Biochemist: The target is a DUF3515 domain-containing protein from Microbacteriaceae: MRRLTTALALAGLAAATLTACASTVSLSAAPDATNPQCASVIVALPDVLAEGQVGGPLAERPTDAQATAAWGDPTAVTLRCGVPVPDPSTATCLTISGVDWIDVTEEGSTAQTYVTYGRDPAVEVVLDPEVISGGTVLGELGSMVDRTDEVGACISPADAP

The starting minibinder is: MTPDELFEERKPEIPEEFIEIFFLLKEKAKKLGPSTEEQLMNFFESVVDYRIEEIEEEKEENQ

Folding the sequences together gives this model.
Amino acid sequence: MRRLTTALALAGLAAATLTACASTVSLSAAPDATNPQCASVIVALPDVLAEGQVGGPLAERPTDAQATAAWGDPTAVTLRCGVPVPDPSTATCLTISGVDWIDVTEEGSTAQTYVTYGRDPAVEVVLDPEVISGGTVLGELGSMVDRTDEVGACISPADAP
Amino acid sequence: MTPDELFEERKPEIPEEFIEIFFLLKEKAKKLGPSTEEQLMNFFESVVDYRIEEIEEEKEENQ
Repeated sequence: MRRLTTALALAGLAAATLTACASTVSLSAAPDATNPQCASVIVALPDVLAEGQVGGPLAERPTDAQATAAWGDPTAVTLRCGVPVPDPSTATCLTISGVDWIDVTEEGSTAQTYVTYGRDPAVEVVLDPEVISGGTVLGELGSMVDRTDEVGACISPADAP
Repeated sequence: MTPDELFEERKPEIPEEFIEIFFLLKEKAKKLGPSTEEQLMNFFESVVDYRIEEIEEEKEENQ
């Protein structure tokens, strides 16, 4: 009986020491990553995304590139600040939490990709829709992204040339 | 170099608006671990250097 309790304690300690590593998400810095407003975005990002929401909680993870962030294991959401500012386009435009986004998802992709429209620097968000919805992600990230200069706004379909 | 050593070395050059950003990045680095600390401090230095360059260009344009 005493030998079983001693063996469990030693096994428990060894197992605890081997399980505590989160891998770094490999990302690429965007061209304008060093824009000071990207620093304002990065520091405002939540430690946990979608807490109390469907698809969450998603804990923030280490990344290896400037002005980037990632949430979830396996990775469910990534963010890159300083991507090229989108030109006016006919791409689907969304206004969520006071921020305009365009859906730039490539056809056939399993991930959804959104880029802010009318803001400089522009912010890219990539998410796995099997894990979490775009509305949830962009709804929570909007106030943090709203730290960039607004230089335009989405054109409604009625206003498009 | 540690975040505190970086801050003390660069403090005269850090624009006042970036002081809070430094401490928030240091806090984020504590949560994410040592490999993130180096990445975030390099990021902060790049942002400061970028801002210093902007200020010098603005002065030349306004003279």

Structural biologist: Every structure here, and every gain, loss or lack of change, is computed rather than measured.

Biochemist: With that binder as the template, what do p.Lys28Val, p.Asn42Gly and p.Tyr50Trp do together?

Structural biologist: Predicted affinity is far lower, and no reliable pose emerges. In helix 2, valine cannot keep Lys28's salt bridge to target Glu60. Glycine may loosen helix 3, where tryptophan also replaces a tyrosine lying against target Pro36. Any of these could be responsible.

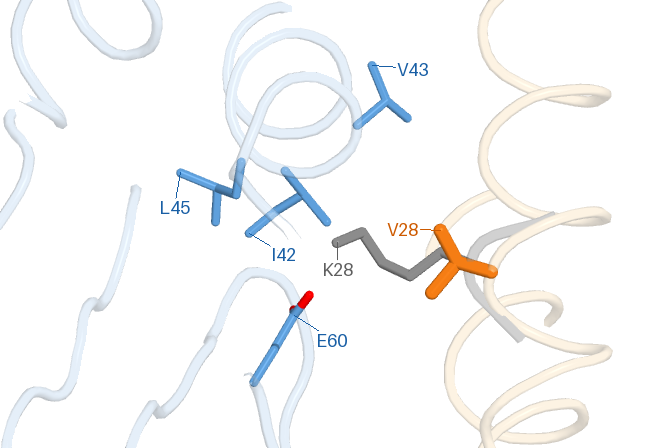
Binder p.Lys28Val is overlaid on the template pose near target Ile42 and Glu60, with the old side chain gray, the new orange and target residues blue. Only one of the repeated predictions is pictured each time, with dashes for its possible hydrogen bonds; the discussion ignores those that don't recur across predictions.

Biochemist: What about p.Phe43Leu in helix 3?

Structural biologist: It is predicted to be severely damaging. Binder Phe43 nestles among target Ala39, Ile42, Gln66 and Ala67. With leucine the binder cannot be placed confidently, perhaps because the smaller, branched side chain fills that site poorly.

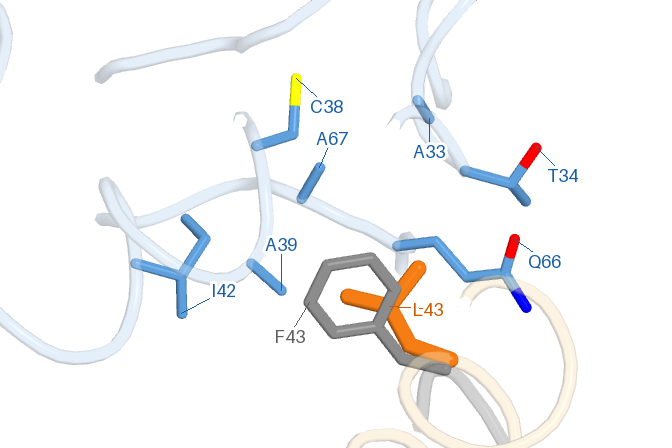
Binder p.Phe43Leu is overlaid on the template pose among target Ala39, Ile42, Gln66 and Ala67.

Biochemist: And p.Lys31Arg in helix 2?

Structural biologist: This design ranks higher and becomes the template. Arginine still rests against target Asp47, but the salt bridge moves from there to target Glu60. Its longer reach and broader charged group plausibly suit this acidic pair.

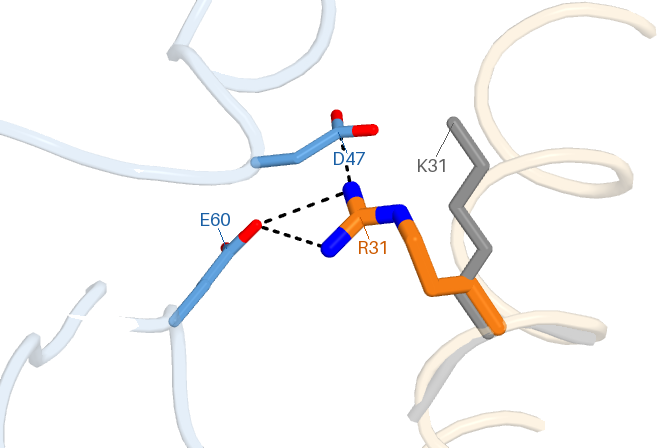
Binder p.Lys31Arg appears with target Asp47 and Glu60.

Biochemist: How does p.Phe43Glu fare?

Structural biologist: The calculation strongly disfavors it. Glutamate hydrogen-bonds with target Gln66 and Ala67 but abandons target Ala39 and Ile42, while binder Ser46 loses target Thr34 and Gln66. Polar bonds apparently cannot replace the ring's nonpolar packing.

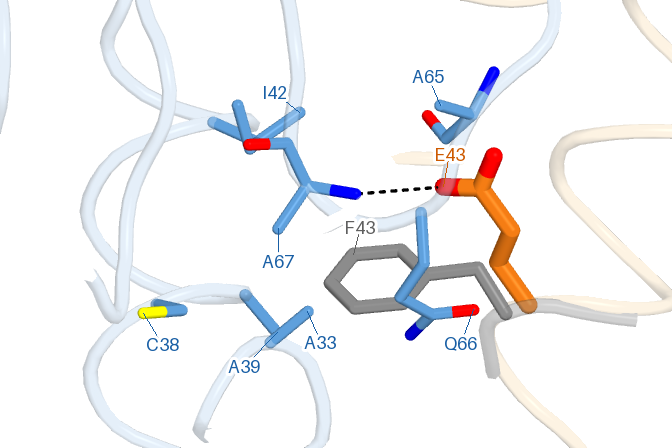
Binder p.Phe43Glu is shown with target Ala39, Ile42, Gln66 and Ala67.

Biochemist: What of p.Leu24Glu, p.Gln39Glu and p.Phe43Trp?

Structural biologist: Together they are expected to hurt. Binder Trp43 keeps phenylalanine's partners, adding target Cys38 and a hydrogen bond to the target's Ala33 backbone. However, binder Glu24 in helix 2 puts charge against nonpolar target Val43, and binder Glu39 in helix 3 loses a hydrogen bond to target Thr63 while staying beside acidic target Asp64. Their effects cannot be separated.

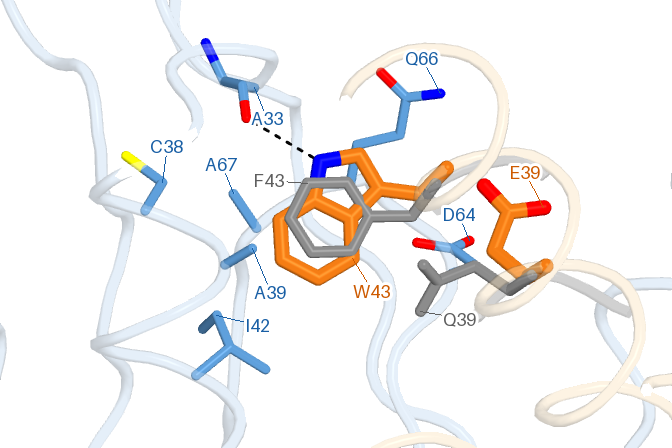
Binder p.Phe43Trp and p.Gln39Glu appear with target Ala33, Cys38, Ile42 and Asp64.

Biochemist: And p.Gln39Met alone?

Structural biologist: It is predicted to be tolerated, ranking about level, so the template stays. Methionine trades the hydrogen bond to the target's Thr63 backbone for packing along target Ala65 and Gln66, suggesting that bond is replaceable.

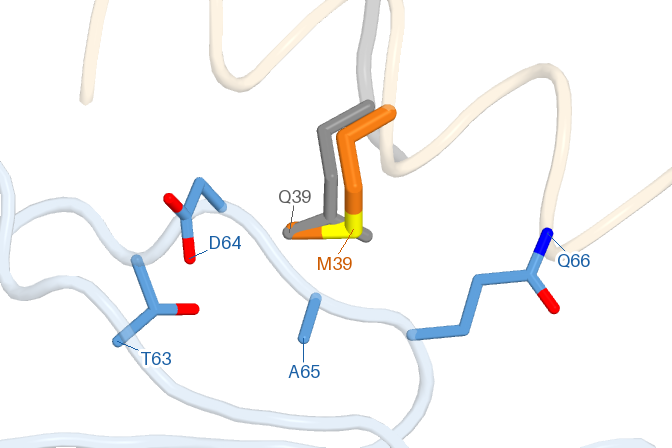
Binder p.Gln39Met is drawn beside target Thr63 through Gln66.

Biochemist: What happens with p.Leu32Arg, p.Thr36Tyr and p.Phe43Tyr?

Structural biologist: The design ranks far lower. Binder Arg32 in helix 2 pairs with target Asp47 and Glu60, but binder Arg31 loses both. In helix 3, Tyr36 leans on target Arg61 and Pro62, while Tyr43 gains hydrogen bonds to the target backbone and loses target Ile42. Competing arginines or a poorly accommodated hydroxyl could explain the drop.

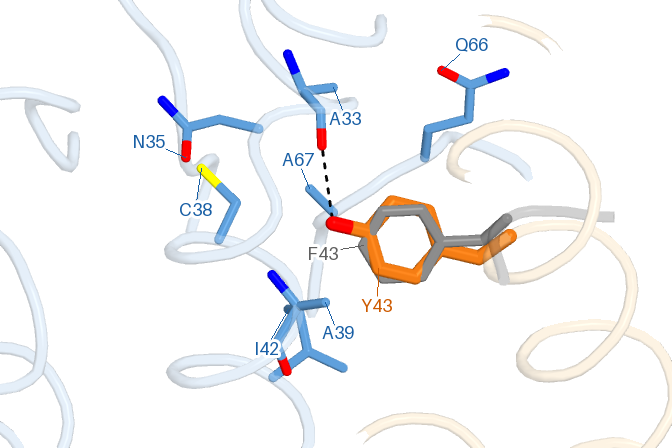
Binder p.Phe43Tyr is shown with target Ala33, Ala39 and Ile42.

Biochemist: How about p.Val47Tyr in helix 3?

Structural biologist: Predicted affinity is lower. Valine fits against target Thr34, Pro36 and Ala39, whereas tyrosine keeps only the proline, and contacts shift elsewhere. The ring seems too bulky for this spot.

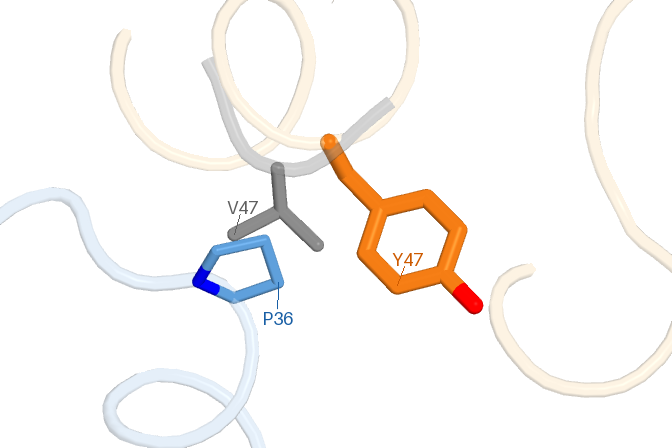
Binder p.Val47Tyr appears by target Pro36, with the template overlaid on the new pose.

Biochemist: What does p.Phe18Leu do in helix 2?

Structural biologist: It is expected to help and joins the template. Leucine only grazes target Pro36, where phenylalanine made firm contact, and binder Arg51 now meets that proline. The smaller residue may let helix 3 settle, though the contacts don't establish why it is favored.

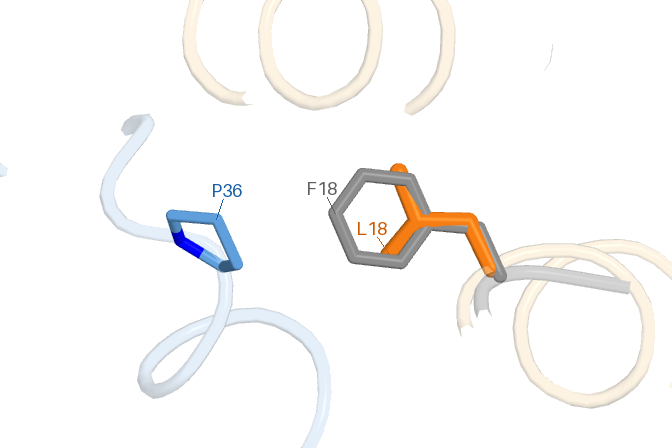
Binder p.Phe18Leu is drawn with target Pro36.

Biochemist: And p.Glu57Lys, late in helix 3?

Structural biologist: Predicted affinity is essentially unchanged, and the template stands. Neither side chain touches the target consistently, which probably explains the indifference to charge reversal.

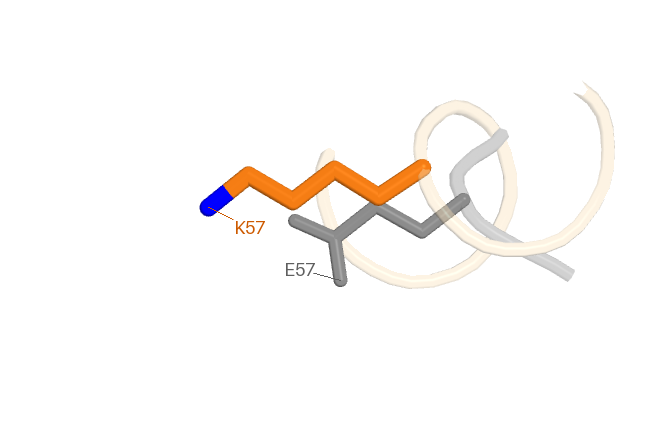
Binder p.Glu57Lys is shown with no target residue near enough to draw.

Biochemist: What about p.Leu24Val, p.Leu25Glu and p.Arg31Lys, all in helix 2?

Structural biologist: They are heavily disfavored by the calculation, leaving no dependable pose. Both template leucines cover target Val43, so shortening one and charging the other may spoil that hydrophobic patch. The design also gives up the previously favored arginine near target Asp47 and Glu60.

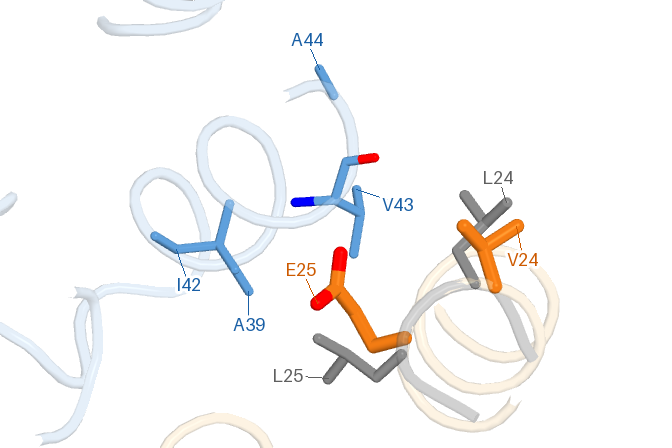
Binder p.Leu25Glu and p.Leu24Val are overlaid on the template pose near target Val43.

Biochemist: How do p.Leu24Glu, p.Arg31Asn and p.Tyr50Phe compare?

Structural biologist: That combination ranks lower. Binder Phe50 retains tyrosine's contacts with target Thr34, Asn35 and Pro36. Likelier causes are binder Glu24's charge against target Val43 and the short, neutral asparagine, which forfeits salt bridges to target Asp47 and Glu60.

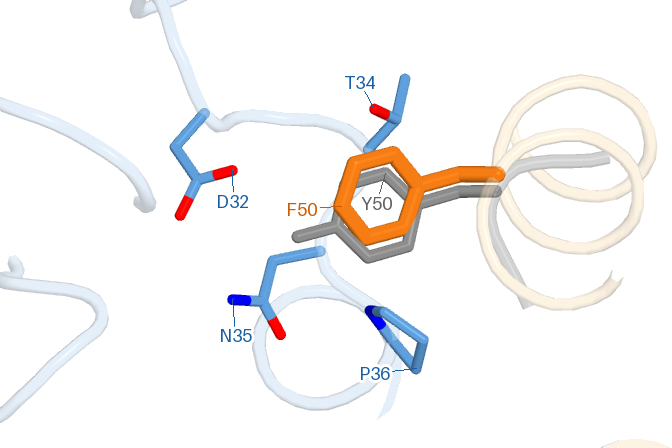
Binder p.Tyr50Phe appears with target Thr34, Asn35 and Pro36.

Biochemist: And p.Thr36Ala, p.Ser46Asp and p.Glu56Lys, all in helix 3?

Structural biologist: The set is predicted to be advantageous, and all three enter the template. Binder Asp46, like serine, touches target Thr34 and hydrogen-bonds to target Gln66. Binder position 36 still just brushes target Pro62, position 56 has no lasting contact, and binder Gln39 loses its bond to target Thr63. These contacts don't explain the gain.

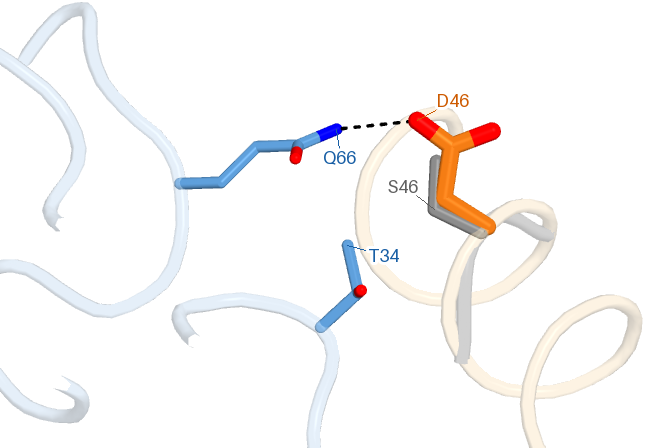
Binder p.Ser46Asp is shown with target Thr34 and Gln66.

Biochemist: What follows from p.Leu18Phe, p.Leu25Lys and p.Phe43Leu?

Structural biologist: Predicted affinity is much lower, and the binder's placement becomes uncertain. The design reverses the favored change near target Pro36, charges a position facing target Val43, and removes the ring beside target Ile42. That last substitution was very damaging alone in an earlier template, so it may suffice.

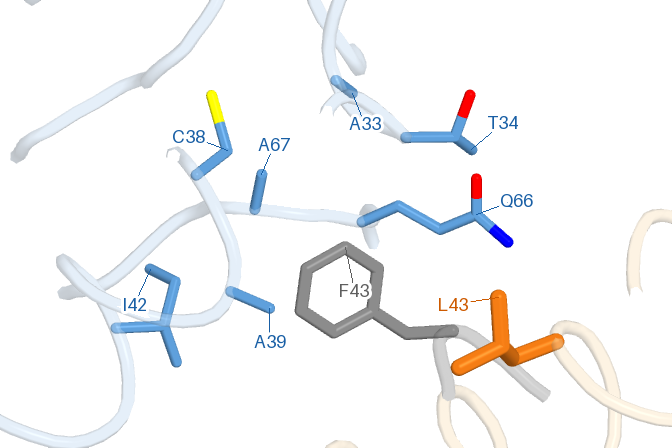
Binder p.Phe43Leu is superimposed on the template pose by target Ala39, Ile42 and Ala67.

Biochemist: What about p.Leu24Phe by itself?

Structural biologist: It is expected to hurt badly. Leucine sits against target Val43, whereas phenylalanine yields no trustworthy pose. Both are hydrophobic, so the ring's size or shape is the probable obstacle.

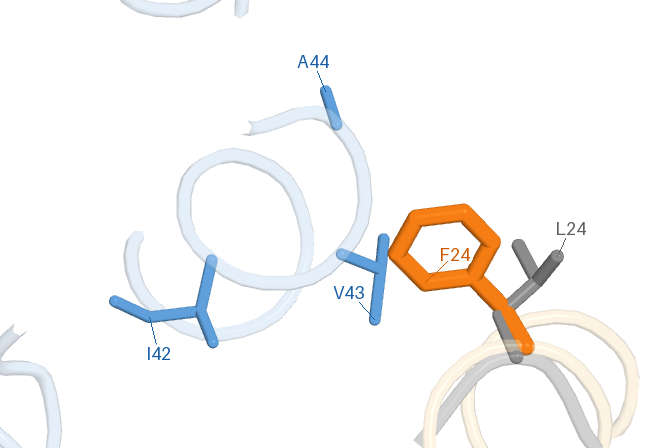
Binder p.Leu24Phe is overlaid on the template pose near target Ile42, Val43 and Ala44.

Biochemist: And p.Arg31Met?

Structural biologist: The calculation disfavors it. Methionine reaches target Asp47 and Glu60 but cannot form arginine's salt bridge to the latter, suggesting that positive charge matters as well as length.

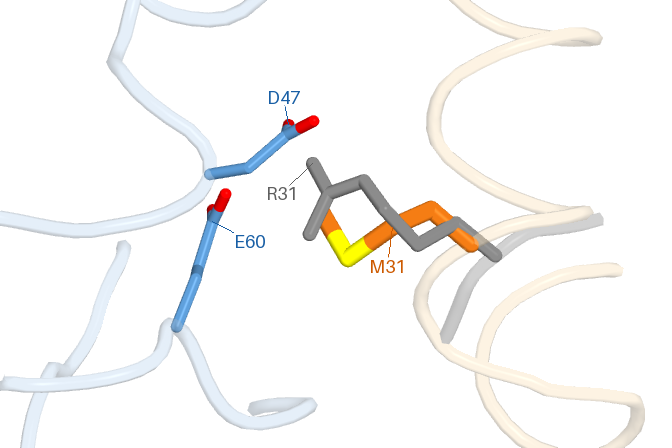
Binder p.Arg31Met is drawn with target Asp47 and Glu60.

Biochemist: Which design ranks highest overall?

Structural biologist: The one carrying p.Phe18Leu, p.Lys31Arg, p.Thr36Ala, p.Ser46Asp and p.Glu56Lys ranks far above the start and has a confidently predicted interface: MTPDELFEERKPEIPEELIEIFFLLKEKAKRLGPSAEEQLMNFFEDVVDYRIEEIKEEKEENQ

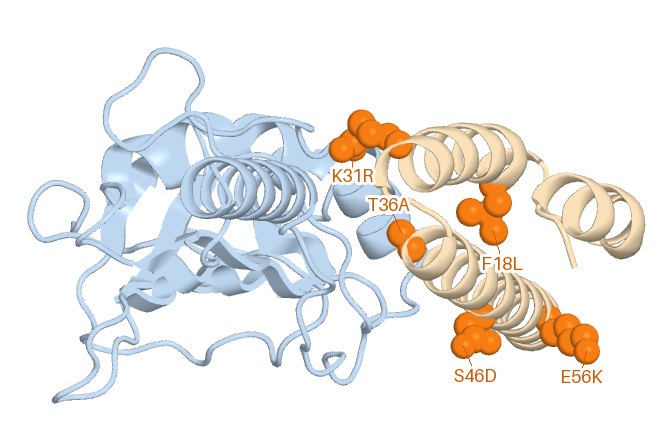
The whole complex shows the target in pale blue and the binder in pale orange, with side chains that differ from the start as orange spheres.

Biochemist: So what does this target want from a binder?

Structural biologist: The predictions favor a closely fitted hydrophobic center with positive charge alongside. On helix 3, that means Phe43 against target Ala39, Ile42, Gln66 and Ala67, plus a compact Val47 near target Pro36. The best design also keeps an aromatic ring at binder position 50 and a hydrogen-bonding residue at 46, though neither is tested alone.

On helix 2, they favor leucines at 24 and 25 over target Val43, leucine rather than phenylalanine at 18, and Lys28 and Arg31 facing the target's acidic Asp47 and Glu60 patch. Support for binder Leu25 and Lys28 comes only from contacts and combined substitutions. Binder positions 39 and 57 look more permissive. The predictions argue against replacing binder Phe43, putting bulky rings at 24 or 47, neutralizing 31 and, less certainly, placing charge against target Val43.